The target, a YfcL family protein from Gammaproteobacteria, was represented by this sequence: MLNLEQLSDTAQEYFDGFVVNGTDDELFASGYLRGHVDLVVGTAMLEHTELTLDEVVENITSSVNKAIRNGELEQDDIKAVNTVLNSLLVHVSK

The starting design was a 90-residue minibinder: SYYENKYKGLDDEEIKSEAVIDMGFLYIKIYYKGRIVRKALAKLKKMAEEGIDDEEKIDELIEEAEEGKEELEEAIEEFEEVMEYMEEVQ

Predicted starting complex, target first:
């Protein structure tokens, strides 16, 4: 059983690292991704949905990819977001 | 409006759940539109600091910032509209 609150805390610790040691693009990307993580975790908690880690990872990825498909992000921002997203997913999968 | 049609026929509990999710998406959109405006203004600030007096480029960046501001205001209005639906069912 995945603990969503603990996952959210792990993601926040990871994103907070960019405040100290991140480029401007990494800081932007971390804040952008924090919104998507919060949306996925918050939706699951609101709907009382039990998710595995793999399902949470898929939902976050899908949420971000939907924004990209809709043309919501400029190309350089897409690169930054995808880079930080991949690093986050590795981090929370440990 | 789009949200009026989306919430049509939903009960109070469904509206509360959907509105919270919709506000989450709108918050992310507002966050990104804010970055668009800040980038245009940062370029203008850099041009001023370097003494660059390219009137066409300055006008282009001002227009970019104004368009981003308009899109930001629209997203905020949508956020406020969704929030009103959620308040009505409390």
């Amino acid at each position: 059983m995945l603990n969503l609150e603990q996952l959210s805390d792990t993601a926040q610790e990871y994103f907070d690292g960019f405040v100290v040691n991140g480029t401007d693009d990494e800081l932007f990307a971390s804040g952008y991704l924090r919104g998507h993580v919060d949306l996925v975790v918050g939706t699951a908690m609101l709907e009382h949905t039990e998710l595995t880690l793999d399902e949470v990872v898929e939902n976050i990825t899908s949420s971000v990819n939907k924004a990209i498909r809709n043309g919501e992000l400029e190309q350089d921002d897409i690169k930054a977001v995808n880079t930080v997203l991949n690093s986050l997913l590795v981090h929370v999968s440990k | 409006s789009y949200y009026e049609n989306k919430y049509k026929g939903l009960d109070d509990e469904e509206i509360k759940s959907e509105a919270v999710i919709d506000m989450g998406f709108l918050y992310i959109k507002i966050y990104y539109k804010g970055r668009i405006v800040r980038k245009a203004l940062a370029k203008l600030k850099k041009m001023a600091e370097e003494g660059i007096d390219d009137e066409e480029k300055i006008d282009e960046l001002i227009e970019e910032a104004e368009e981003g501001k308009e899109e930001l205001e629209e997203a905020i209005e949508e956020f406020e509209e969704v929030m009103e639906y959620m308040e009505e069912v409390q």

The site was largely helical. At its centre, target Gly31 and Gly35 lay among the larger side chains of Phe28, Tyr32, His36 and Leu39. To one side the surface continued towards Met45 and Leu46, and to the other lay an acidic patch including Asp25, Glu72, Glu74, Asp76 and Asp77. The binder's second helix ran along this site, with its Val20 and Ile21 at the first end, Ile28, Tyr31 and Tyr32 in the middle, and Arg35 and Lys39 at the acidic patch.

Every structure and binding outcome described here was predicted by computation, and none was measured. Each mutant was made from, and compared with, the best design so far, called the incumbent.

## Glu71→Asp

The first swap in the binder, Glu71→Asp, left the modelled interface about as good as before, and the starting design remained the incumbent. The position lay on the third helix, where neither acid made lasting contact with the target. A hydrogen bond from binder Tyr31 to the backbone of target Phe28 disappeared at no evident cost.

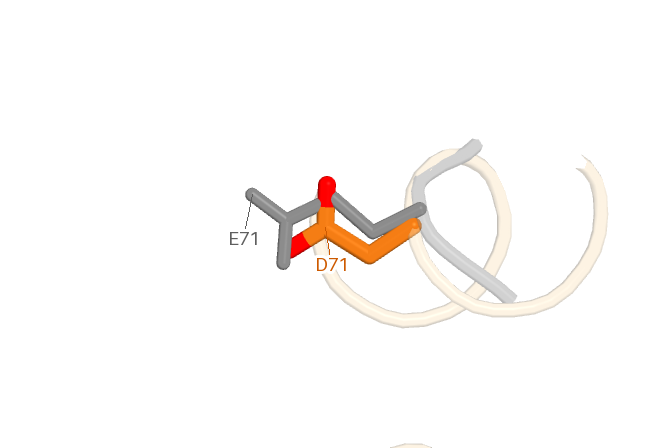
Binder Glu71→Asp, with the old side chain gray and the new one orange; target residues, blue in other close-ups, are too distant to appear. Throughout, dashed lines are the polar contacts of just the one model drawn; the text goes by what most predictions agree on, which may be fewer bonds.

## Arg35→Ile

With Arg35→Ile, the modelled interface deteriorated sharply. The arginine had formed salt bridges with target Asp25 and Asp77 while resting against Phe28, and the mutant could not be placed with confidence. A short, uncharged isoleucine presumably offered nothing to these carboxylates.

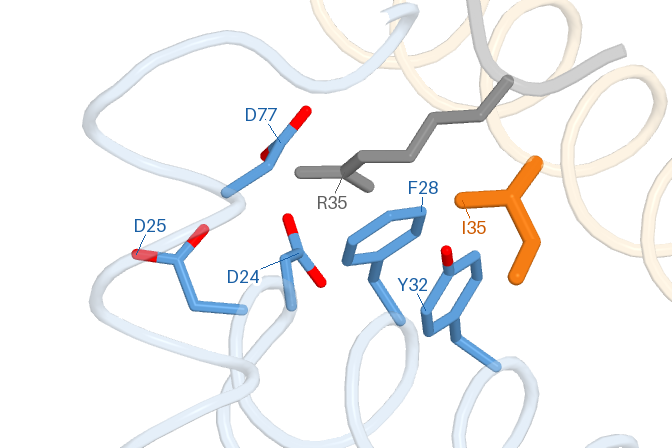
Binder Arg35→Ile, with target Asp25, Phe28 and Asp77.

## Ser17→Tyr

Ser17→Tyr made no appreciable difference to the quality of the modelled interface and was not kept. Serine had only grazed target Leu46 and Glu47, whereas tyrosine lay against both and hydrogen-bonded to Glu47. Binder Ile21, however, lost its contact with target Thr43, which may have offset the gain.

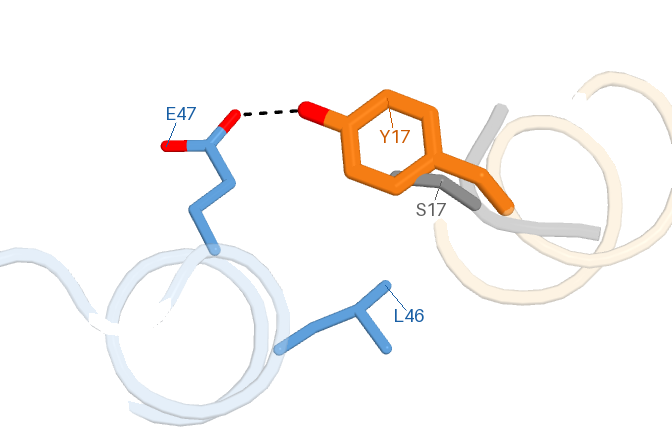
Binder Ser17→Tyr beside target Leu46 and Glu47.

## Gly24→Trp

The modelled interface deteriorated greatly on swapping Gly24→Trp. Glycine had made only glancing contact with target Leu39, and no reliable complex emerged with tryptophan. The likely reason was lack of space: where helices approach closely, a residue can be useful simply by being small.

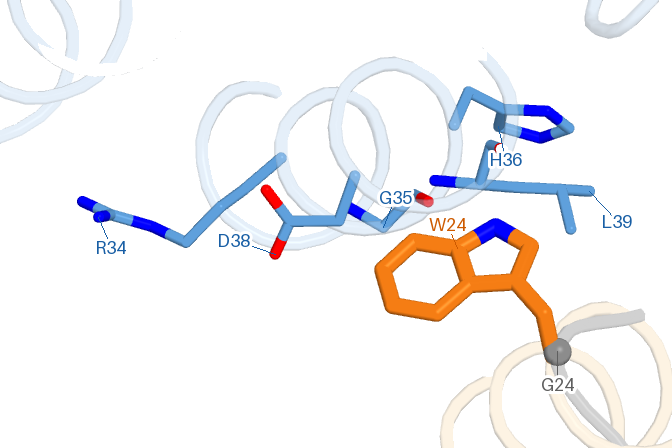
Binder Gly24→Trp laid onto the earlier design's pose, near target Gly35, Asp38 and Leu39.

## Ile28→Ser

Ile28→Ser caused a severe deterioration of the modelled interface. Isoleucine had nestled among target Tyr32, Gly35, His36 and Leu39, and without it the binder's placement became uncertain. Small, polar serine probably could not fill the hollow above the target glycine or bury the surrounding nonpolar surface.

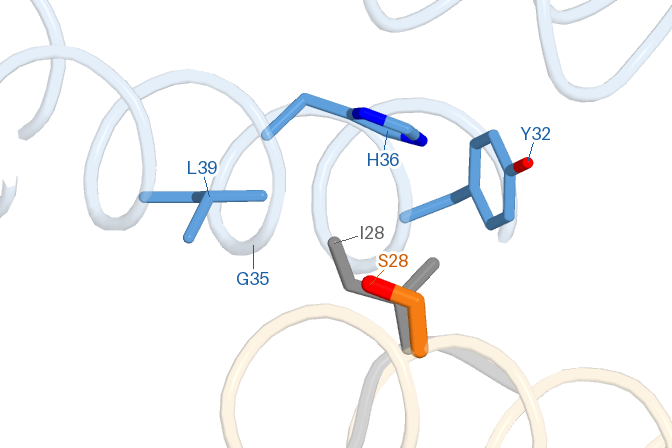
Binder Ile28→Ser laid onto the earlier design's pose, with target Tyr32, Gly35, His36 and Leu39.

## Tyr31→Trp

Tyr31→Trp improved the modelled interface, and this mutant became the incumbent. Tyrosine had covered target Phe28, Gly31 and Tyr32 and hydrogen-bonded to the Phe28 backbone. Tryptophan gave up that bond but kept the packing and extended it to Leu27, suggesting that a broader ring suited the flat surface at Gly31. Contacts also shifted along the helix, where binder Ser17 and Ile21 replaced Val20 against target Leu46.

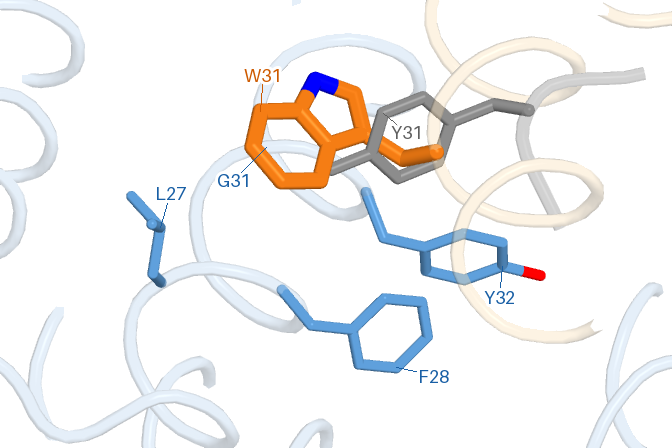
Binder Tyr31→Trp, with target Leu27, Phe28, Gly31 and Tyr32.

## Gly24→Tyr and Tyr32→Trp

When Gly24→Tyr was combined with Tyr32→Trp, the modelled interface deteriorated markedly. In the incumbent, binder Gly24 had skimmed target Gly35, Asp38 and Leu39, while binder Tyr32 had met target Tyr32 and Glu72, hydrogen-bonding to the latter's backbone. The mutant had no dependable orientation. Crowding at position 24 would agree with the earlier tryptophan result there, although the swaps were not separated.

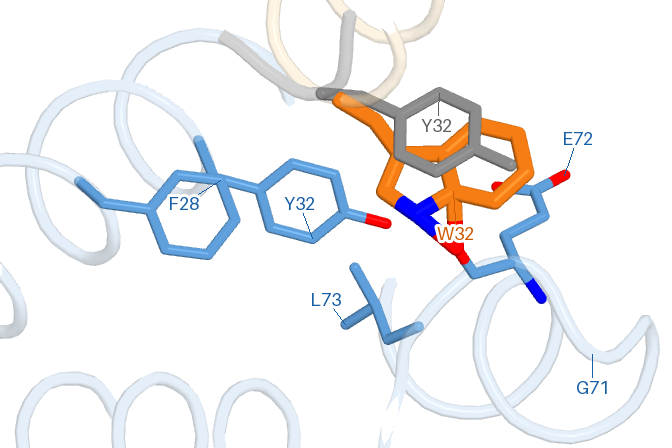
Binder Tyr32→Trp, with target Phe28, Tyr32, Glu72 and Leu73.

## Ile28→Gly and Lys39→Asn

The pair Ile28→Gly and Lys39→Asn produced a large deterioration in the modelled interface, leaving no convincing arrangement of the chains. It removed both the side chain seated over target Gly35 and the charge paired with target Glu74, Asp76 and Asp77. Given the serine result, the change at binder position 28 may have sufficed, so the lysine's share remained unknown.

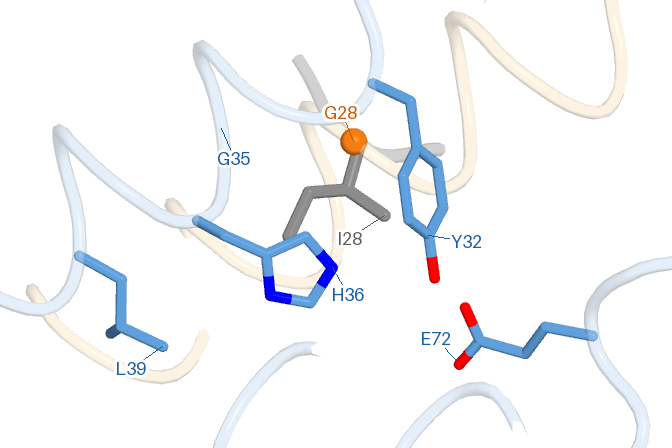
Binder Ile28→Gly, with target Tyr32, Gly35, His36 and Leu39.

## Ile28→Asn and Tyr32→Met

In the mutant carrying Ile28→Asn and Tyr32→Met, the modelled interface again deteriorated steeply. Its geometry was too uncertain for contacts to be assigned. Asparagine would put a polar amide beside target Leu39, and methionine lacks the hydroxyl that tyrosine could offer the backbone of target Glu72. Either might have mattered, but the result fitted a need for nonpolar bulk at binder position 28.

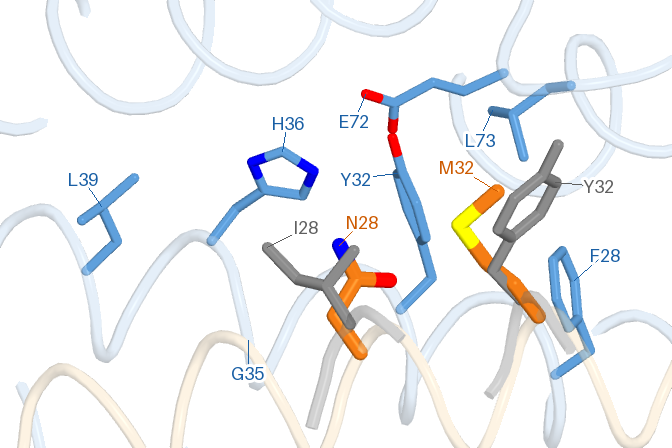
Binder Ile28→Asn and Tyr32→Met, with target Tyr32, Gly35, Leu39 and Glu72.

## Tyr32→Arg

The modelled interface improved greatly with Tyr32→Arg, which joined Trp31 in a new incumbent. Like tyrosine, arginine lay against target Tyr32 and Glu72 and hydrogen-bonded to the Glu72 backbone, so the contacts alone did not explain the gain. A positive charge near the acidic patch may have been favorable even without a direct salt bridge.

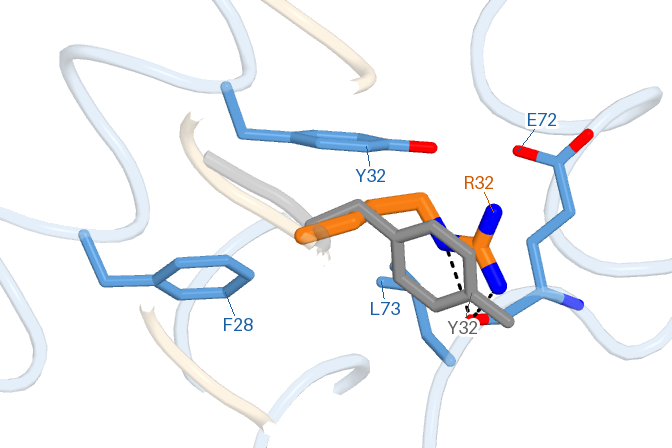
Binder Tyr32→Arg, with target Phe28, Tyr32, Glu72 and Leu73.

## Ser17→Ile and Arg35→Lys

Together, Ser17→Ile and Arg35→Lys made the modelled interface deteriorate severely. Serine had touched target Met45 and Leu46, and arginine had bridged target Asp25 and Asp77; the mutant yielded no trustworthy complex. Branched isoleucine might have crowded one end of the site, or lysine might have failed to span the acids at the other, but this mutant could not distinguish the two.

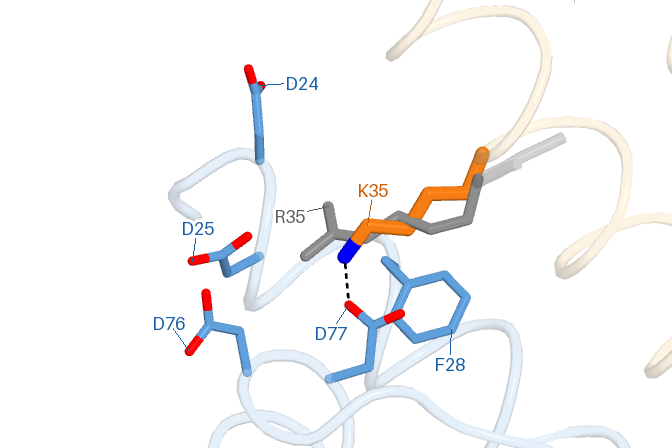
Binder Arg35→Lys, with target Asp25, Phe28 and Asp77.

## Tyr27→Gln

After Tyr27→Gln, the modelled interface held level, and the incumbent was retained. Both side chains rested on target Arg34 and Gly35, while the hydrogen bond moved from Arg34 to the backbone of target Gly31. An aromatic ring was apparently dispensable when another polar side chain could make comparable contacts.

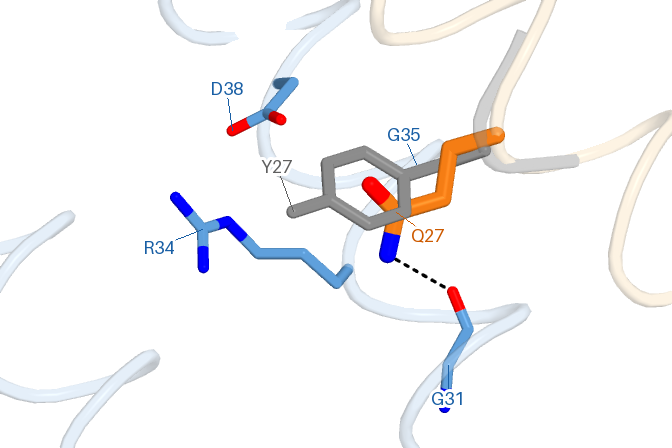
Binder Tyr27→Gln, with target Gly31, Arg34, Gly35 and Asp38.

## Ile21→Phe and Lys39→Ser

A pronounced deterioration of the modelled interface followed Ile21→Phe and Lys39→Ser. Isoleucine had fitted against target Gly42, Thr43 and Leu46, but phenylalanine met Leu39 instead, and nearby binder Ser17, Glu18 and Val20 lost contacts. Serine replaced none of the lysine's salt bridges to target Glu74, Asp76 and Asp77. Both ends of the interface were thus disturbed, and neither swap could be singled out.

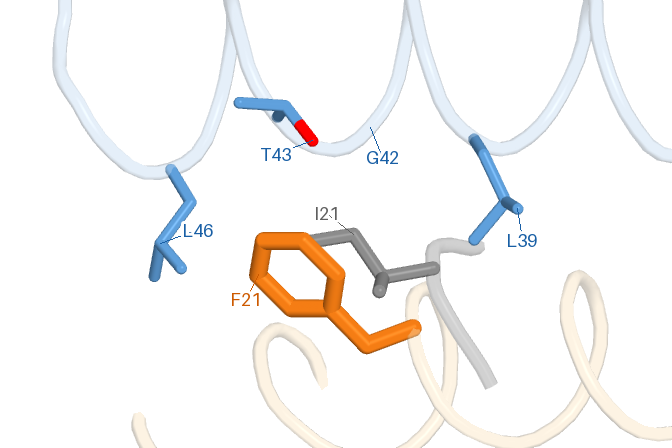
Binder Ile21→Phe, with target Leu39, Gly42, Thr43 and Leu46.

## Glu18→Asp and Ile21→Leu

With Glu18→Asp and Ile21→Leu, the modelled interface deteriorated substantially. The shorter acid no longer reached target Leu46, while leucine kept Leu46 but lost Gly42 and Thr43. Binder Ser17, Val20 and Tyr27 also shed contacts. Since both swaps preserved chemical character, length and branching seemed to matter here, although their separate effects were unresolved.

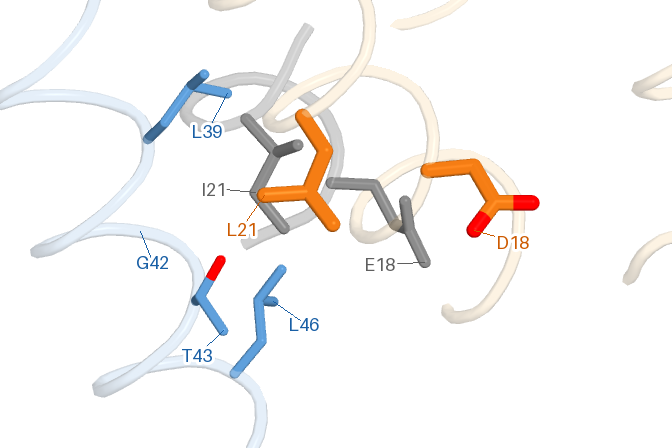
Binder Ile21→Leu and Glu18→Asp, with target Gly42, Thr43 and Leu46.

## Glu13→Phe and Met23→Arg

Glu13→Phe and Met23→Arg improved the modelled interface, and both were carried forward. Glutamate had scarcely reached target His48, whereas phenylalanine lay against it and Met45. Methionine had lacked a steady partner, whereas arginine formed a salt bridge with target Asp38. Binder Tyr27 also gained contact with Asp38 and lost its hydrogen bond to target Arg34. The added packing, the new charge pair or both could have supplied the benefit.

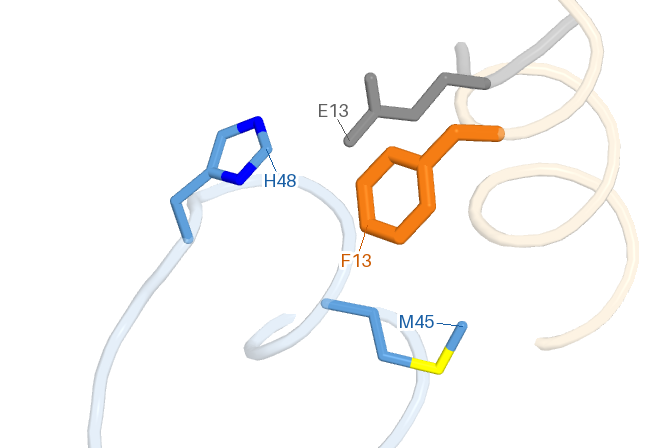
Binder Glu13→Phe beside target Met45 and His48.

## Arg35→Lys

Made alone, Arg35→Lys caused the modelled interface to deteriorate. Lysine retained target Phe28 and the salt bridge to Asp77 but lost Asp25, and binder Trp31 shifted from target Leu27 and Gly31 towards Leu73 and Asp77. Arginine's broad guanidinium group appeared better able to engage both acids. The setback was smaller than with isoleucine, consistent with charge doing part of the work.

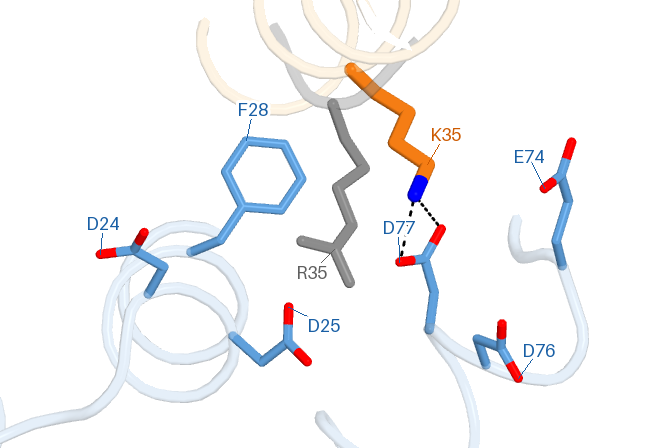
Binder Arg35→Lys, with target Asp25, Phe28, Glu74 and Asp77.

## Arg23→Asn

The modelled interface deteriorated drastically with Arg23→Asn. The swap removed the charge paired with target Asp38, and the binder could no longer be positioned reliably. That loss was an incomplete explanation, because earlier incumbents had managed with methionine and no such bridge. Asparagine's poor tendency to form helices may have contributed.

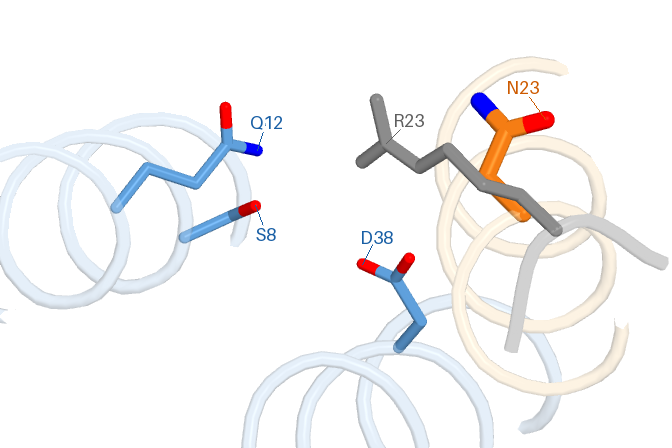
Binder Arg23→Asn laid onto the earlier design's pose, with target Ser8, Gln12 and Asp38.

## Trp31→Arg

Trp31→Arg brought a major deterioration of the modelled interface. Tryptophan had spread over target Leu27, Phe28, Gly31 and Tyr32, and no well-defined complex was obtained with arginine. This patch had accommodated both tyrosine and tryptophan, and a flexible, charged side chain was probably a poor substitute for their flat rings.

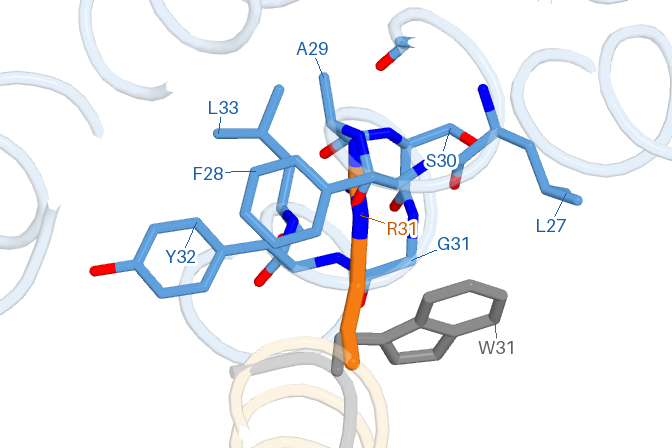
Binder Trp31→Arg laid onto the earlier design's pose, with target Leu27, Phe28, Gly31 and Tyr32.

## Lys16→Tyr

With Lys16→Tyr, the modelled interface neither improved nor deteriorated appreciably, and the incumbent stood. Tyrosine preserved the contact with target Met45 but lost the salt bridge to target Glu5, suggesting that this peripheral charge pair contributed little.

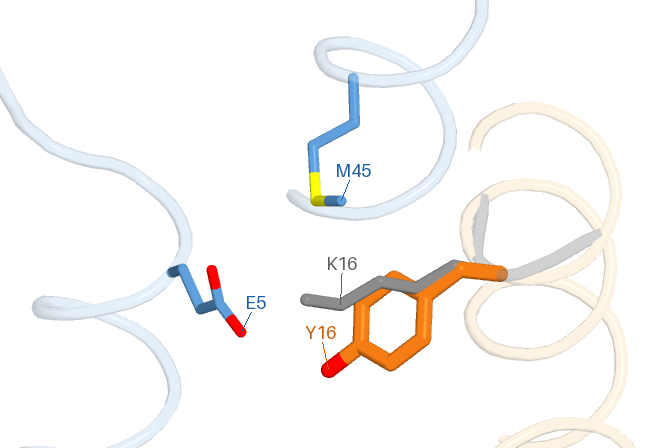
Binder Lys16→Tyr beside target Glu5 and Met45.

## The best design and the target's preferences

The best design combined Glu13→Phe, Met23→Arg, Tyr31→Trp and Tyr32→Arg. Its modelled interface was confidently predicted and greatly improved over that of the starting design.

Its sequence was: SYYENKYKGLDDFEIKSEAVIDRGFLYIKIWRKGRIVRKALAKLKKMAEEGIDDEEKIDELIEEAEEGKEELEEAIEEFEEVMEYMEEVQ

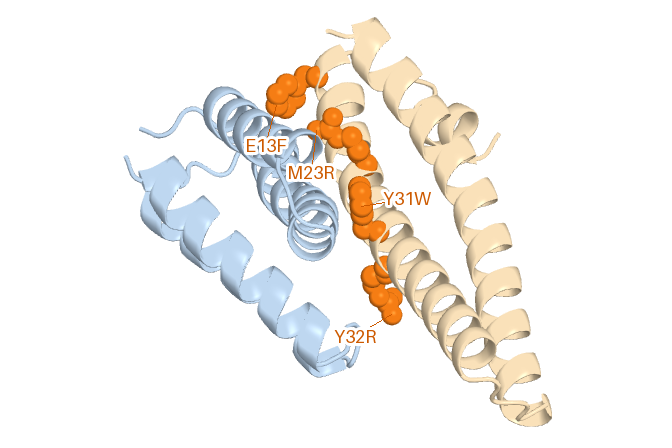
The final complex, with the target pale blue, the binder pale orange and the side chains that differ from the start as orange spheres.

The predictions favored a helix with a closely fitted nonpolar centre: binder Ile28 over target Gly35, a broad aromatic ring at binder position 31 over target Gly31, and glycine at binder position 24. Towards the target's acidic patch they favored positive charge, particularly arginine at binder positions 32 and 35. Support for binder Lys39 at that patch, Arg23 opposite target Asp38, and Phe13 and Ile21 at the far end came wholly or partly from paired swaps and was less certain.

Binder positions 16, 17, 27 and 71 each tolerated the single swap tried there. On the predicted evidence, a binder for this target should avoid bulk at position 24, small or polar residues at 28, a charged replacement for the ring at 31, asparagine at 23 and shorter substitutes for Arg35, and should treat even conservative swaps around Glu18 and Ile21 with caution.